Scientist: The site is a helical stretch of a type II toxin-antitoxin system RelE/ParE family toxin from Pseudomonadota, where greasy side chains lie among charged and polar ones. How can a nanobody cover the former while satisfying the latter?

The target sequence: MRLVWSAMARNDRLRIMTVVAQDNPAAAVALDEAFRDKARRAARNPRLYKPGRCIETHEIVVTPNYVMIYQVQEDEVEILRILHARQQWP

The starting nanobody: QVQLVESGGGLVQPGGRLRLSCAASGFTSSPGLMQWYRQSPGTERELVAAILEFRNRKDYGDSVKGRFTISRDNAKTTVYLEMNSLKPEDTATYYCSAFSGRRQYWGRGTQVTVSS

Predicted starting complex, target first:
């Protein structure tokens, strides 16, 4: 299973890193590594995580504050967004 | 208060080069994430390049990767976009953006036109 990060999801990672690193650089690194690791786990087992609120999406709770949204297509898992719990979705 | 001022746009031939600058002022601390976006009439703004101060990470839009380079002068809170091998498809208004915390700020834009 191929793992792909959308441009929006890559931008989400940078934005979240900016916010978290202001207060706690070590936590920012750990969180970003958690995003990476959970995304890789989803690519190895695409049905591991529950269906999301939107059609044909899945949601990964990385922490109580951060959720990743992904799609499964033919032979790839695509990370669409990373959202803070207070952000609206869709 | 907060200002982002772009400069360096203009008319250039295909295959040419331009260097855009964005001067940031009025921030209480330097912005942790600075970005370039572009927009052509009738399209949505698209991310062109981003530079994250933390660990000096960079990212590029797929259509410009290998041709454009983002860089930053930390002493002046200025971000640059070096644009090489310009194509007519790069014609757009280029906007500087900066994040301070969760808030995103925008400049007024500078026009880049790539034409024979």

Colleague: We can take that edit by edit, numbering each chain sequentially rather than by an antibody scheme. All structures and effects here come from comparing computed models, not from measurement. Each mutant is built on the best design so far, called the reference, and judged against it.

Scientist: Would F54Y, in the binder's CDR2, bind the target more weakly than the reference, or more strongly?

Colleague: More weakly, the prediction says. F54 lies against the target's M17, A21, P25 and V29, a nonpolar patch. Tyrosine adds a hydroxyl that may be costly to bury there, though the mutant has no reliable pose to confirm this.

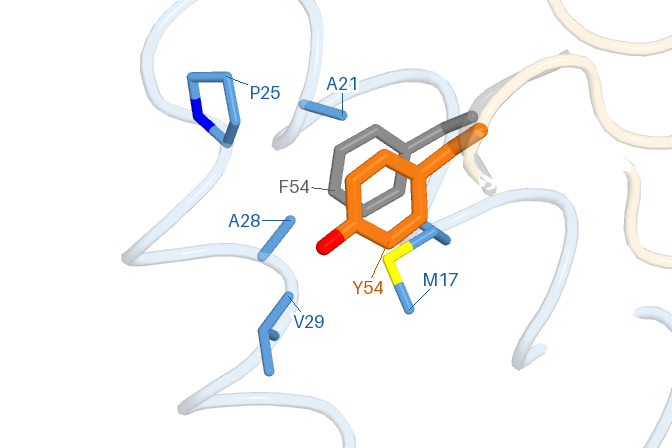
F54Y laid onto the earlier design's pose near target M17, A21, P25, A28 and V29, with the old side chain gray, the new one orange and target residues blue. Only one of the repeated predictions is pictured each time, with dashes for its possible hydrogen bonds; the discussion ignores those that don't recur across predictions.

Scientist: Would L33F, in CDR1, hurt the binder's grip?

Colleague: Yes, it is predicted to weaken binding. L33 nestles against the target's L14, R15 and T18. A rigid ring may be too bulky for that space, but the model cannot place this mutant with confidence.

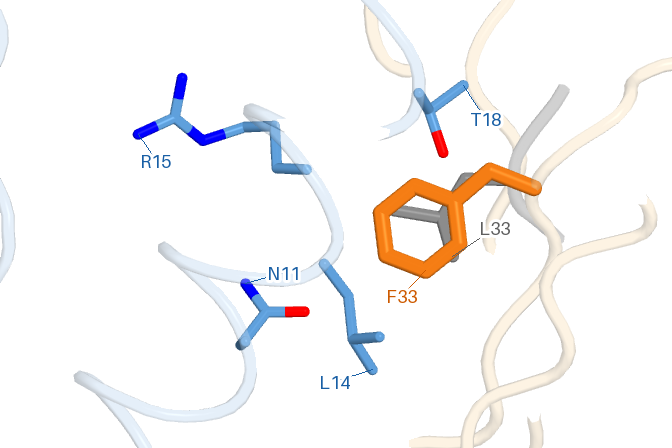
L33F with target N11, L14, R15 and T18.

Scientist: Where does R102M, in CDR3, land relative to the reference?

Colleague: Below it, as modelled. R102 rests on the target's V19. Methionine ought to suit a valine neighbor, so that contact doesn't explain the drop, and the mutant's pose is uncertain.

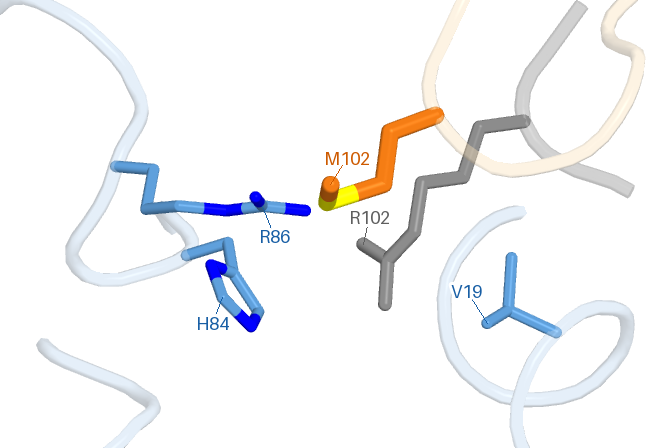
R102M with target V19, H84 and R86.

Scientist: Is Q35L, in CDR1, a weaker binder or a stronger one?

Colleague: Weaker, most likely. Q35 hydrogen-bonds to the target's N11, which a leucine side chain cannot do. No dependable pose emerges, but leaving that amide without its partner is a plausible cost.

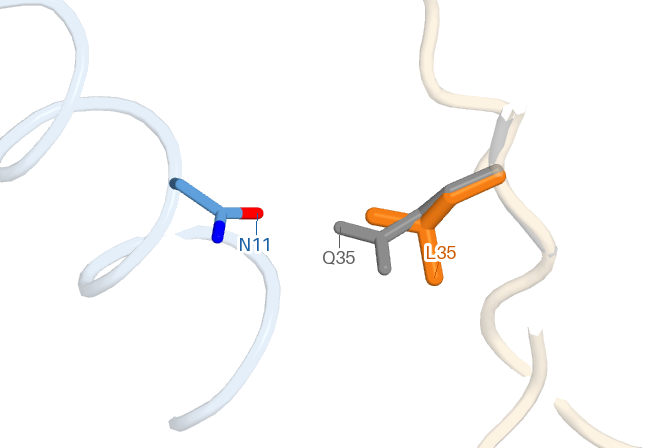
Q35L laid onto the earlier design's pose, beside target N11.

Scientist: Would F99L, in CDR3, loosen the hold?

Colleague: No, it is predicted to improve it. F99 contacts the target's R15, while leucine reaches both R15 and T18. Elsewhere, binder Q104 gains a hydrogen bond to R15 and the backbone of binder Y60 gains one to the target's R10, although binder K65 brings a like charge near R10. The benefit may come from the whole interface resettling. F99L is carried forward.

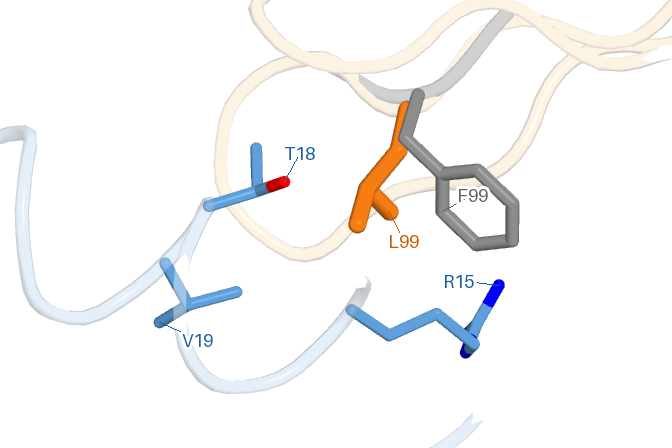
F99L with target R15, T18 and V19.

Scientist: Where does F54L land against this new reference?

Colleague: Far below it in the prediction, with no trustworthy pose. Leucine is still hydrophobic, but it is probably too small to span the target's M17, A21, P25 and V29 as the ring does.

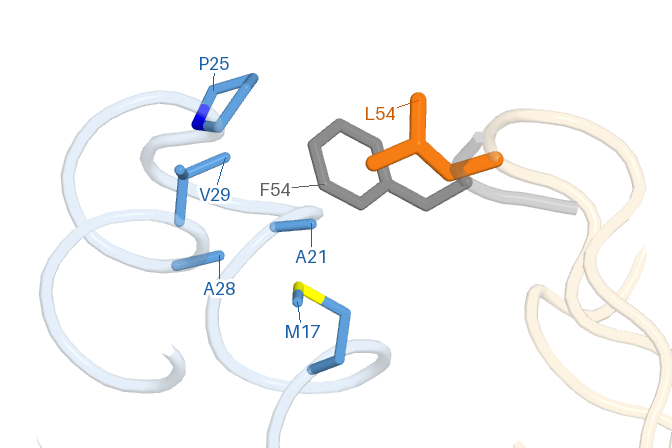
F54L laid onto the earlier design's pose, near target M17, A21, P25, A28 and V29.

Scientist: Would R57L, in CDR2, bind more weakly or more strongly?

Colleague: Probably neither, as the two are modelled about equal. R57 forms a salt bridge with the target's D32, whereas leucine only grazes the target's L14 and M17. The bridge may be worth little, or the faint nonpolar contact may offset its loss. The reference keeps R57.

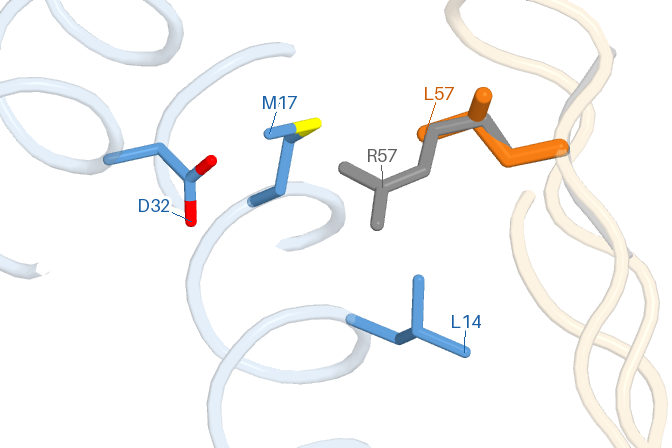
R57L with target L14, M17 and D32.

Scientist: Would A50T in CDR2, together with S100N and Q104D in CDR3, hurt the grip?

Colleague: No, the predicted grip improves. A50 only brushes the target's L14, and the larger threonine settles against it. D104 turns a hydrogen bond with the target's R15 into a salt bridge. Position 100 has no lasting contact before or after, and binder Y37 loses a hydrogen bond to the target's N11. Closer packing and charge pairing are both plausible causes, but no edit can be credited alone. All three are carried forward.

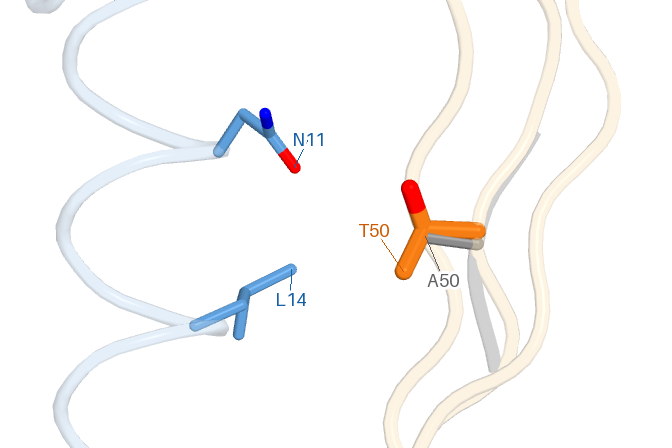
A50T with target N11 and L14.

Scientist: Where does F54L land on this background?

Colleague: Below the reference, by the computation. This time there is a pose to read: leucine keeps the target's M17 but gives up A21, P25 and V29. That supports the idea that the patch needs a broad side chain.

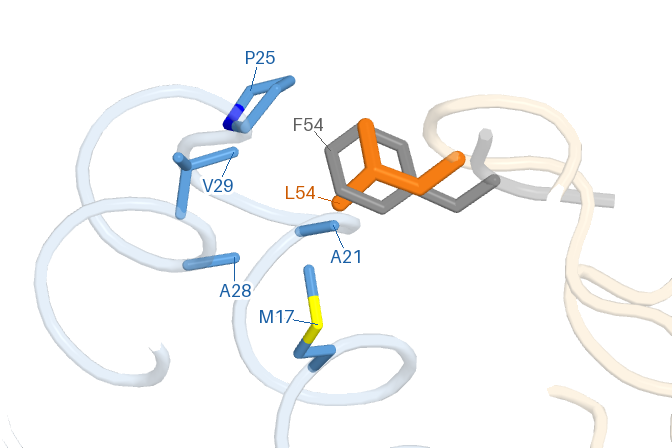
F54L with target M17, A21, P25, A28 and V29.

Scientist: Would L33I make binding weaker or stronger?

Colleague: Much weaker, the model suggests, and it finds no convincing pose. Isoleucine is leucine's size but branches next to the backbone. Since phenylalanine also fares worse, the spot beside the target's L14, R15 and T18 seems to select for shape as well as greasiness.

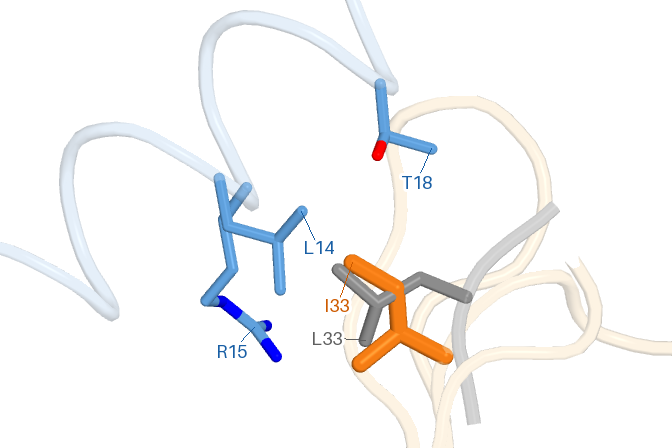
L33I with target L14, R15 and T18.

Scientist: Would L99F, restoring the original residue, hurt the grip?

Colleague: No, it is expected to strengthen it. Leucine contacts the target's R15 and T18, and phenylalanine now covers both plus V19. The backbone of binder N100 also gains a hydrogen bond to the target's Q22. Leucine was favored earlier, so the preference appears to depend on the surroundings, perhaps because the intervening edits let the ring sit differently. F99 is carried forward.

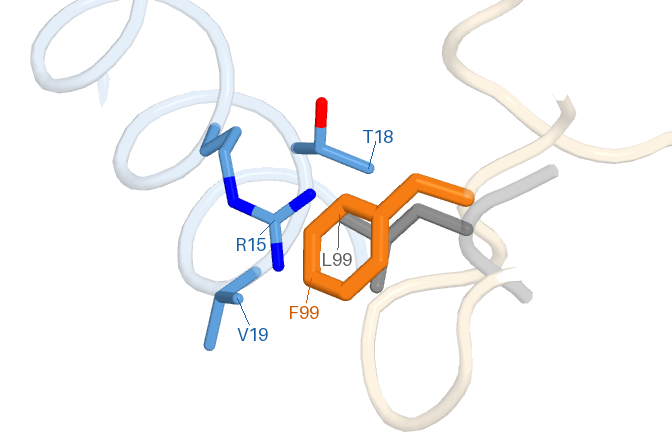
L99F with target R15, T18 and V19.

Scientist: Where does D59Y, in CDR2, land?

Colleague: Far below the reference, as predicted. D59 lies against the target's R10 and forms a salt bridge with it. Tyrosine gives up both and contacts the target's L14 instead. Binder R55 also leaves the target's V29, and binder R57 moves off L14 and away from the like charge of the target's R13. Losing the charge pair, or adding bulk, seems to unsettle the loop.

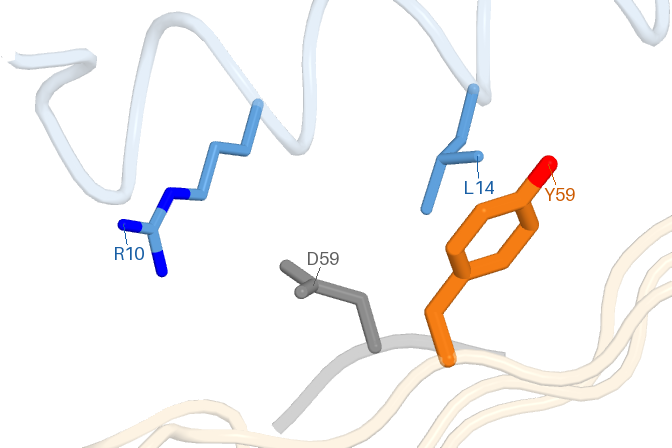
D59Y with target R10 and L14.

Scientist: Would R55T in CDR2, with N100K and D104N in CDR3, bind more weakly or more strongly?

Colleague: Much more weakly, in all likelihood, and the model cannot settle on a pose. In the reference, R55 leans on the target's V29, the N100 backbone bonds to Q22, and D104 pairs with R15. Threonine has less reach, lysine adds positive charge facing an arginine-rich helix, and asparagine cannot form a salt bridge. Any of these could contribute.

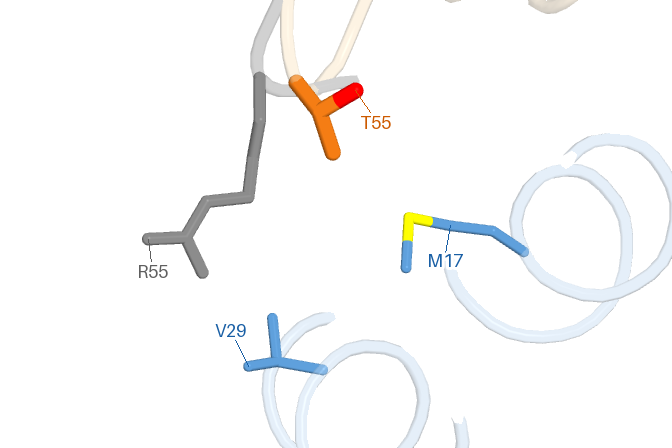
R55T laid onto the earlier design's pose, near target M17 and V29.

Scientist: Would F54Y hurt the grip on the present reference?

Colleague: Yes, predicted binding weakens again. Tyrosine keeps the target's M17 and V29 but loses A21 and P25, and binder R57 slips off the target's L14. The hydroxyl presumably keeps the ring from seating fully on the nonpolar patch.

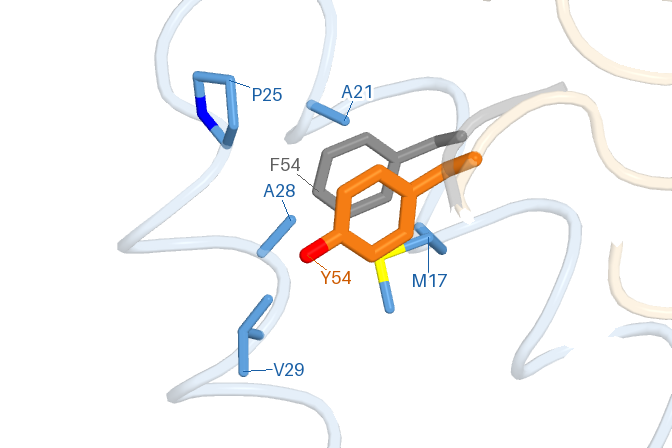
F54Y with target M17, A21, P25, A28 and V29.

Scientist: Where does T28P, in CDR1, land?

Colleague: On par, as modelled. Neither threonine nor proline makes lasting contact with the target, and proline's stiffer backbone appears to be tolerated. The reference stays as it is.

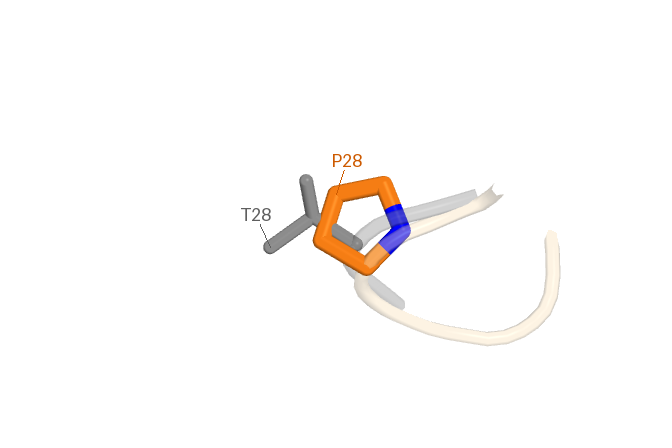
T28P, with no target residue close enough to be drawn.

Scientist: Would R103K, in CDR3, bind more weakly or more strongly?

Colleague: Probably neither, with predicted binding roughly equal. The positive charge is preserved, and neither side chain engages the target consistently. The edit is not kept.

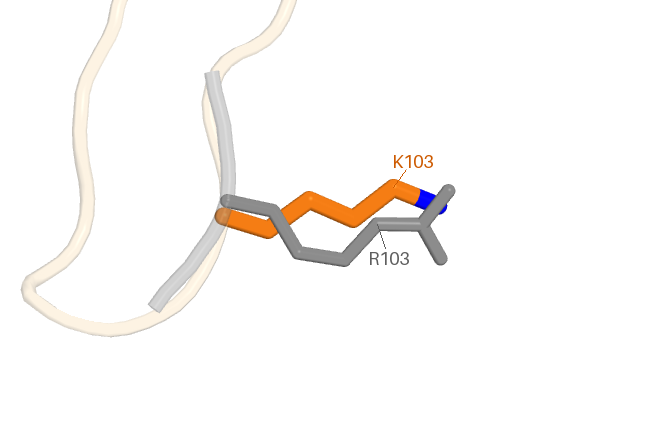
R103K, with no target residue near enough to be shown.

Scientist: Which design is best overall?

Colleague: The one reached with L99F, which differs from the start by A50T, S100N and Q104D. It is predicted to bind far better than the starting nanobody, though its modelled interface is only moderately confident.

Its sequence: QVQLVESGGGLVQPGGRLRLSCAASGFTSSPGLMQWYRQSPGTERELVATILEFRNRKDYGDSVKGRFTISRDNAKTTVYLEMNSLKPEDTATYYCSAFNGRRDYWGRGTQVTVSS

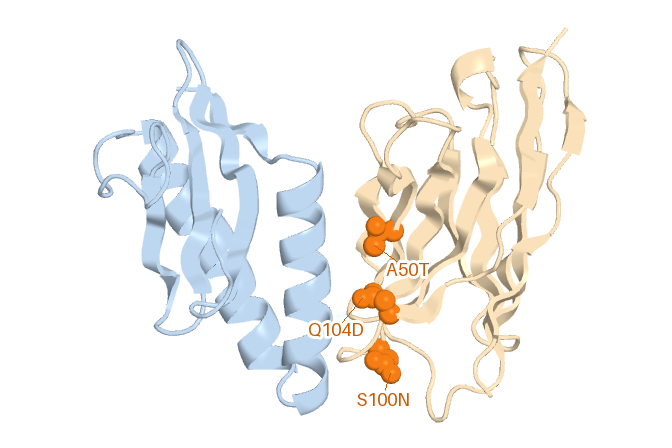
The whole final complex, with the target pale blue, the binder pale orange and the side chains that differ from the start as orange spheres.

Scientist: So what does this target want from a binder?

Colleague: The predictions favor closely fitted nonpolar side chains flanked by polar partners. Binder position 54 wants phenylalanine across the target's M17, A21, P25 and V29, and position 33 wants leucine against R15 and T18. Binder L52 adds packing on M17 and T18, and T50 on L14. Position 99 suits a hydrophobic residue, with phenylalanine favored in the final setting.

Around that core, the models favor an amide at binder position 35 for the target's N11, and acids facing the target's arginines: D59 and D62 for R10, and D104 for R15. The support for T50 and D104 comes only from combined edits, and L52 and D62 are never varied. Binder R102 is better kept than swapped for methionine, while positions 28, 57 and 103 tolerate the edits tried.

The predictions argue against shrinking the ring at 54 or giving it a hydroxyl, reshaping the leucine at 33, and trading the polar partners at 35 and 59 for greasier side chains.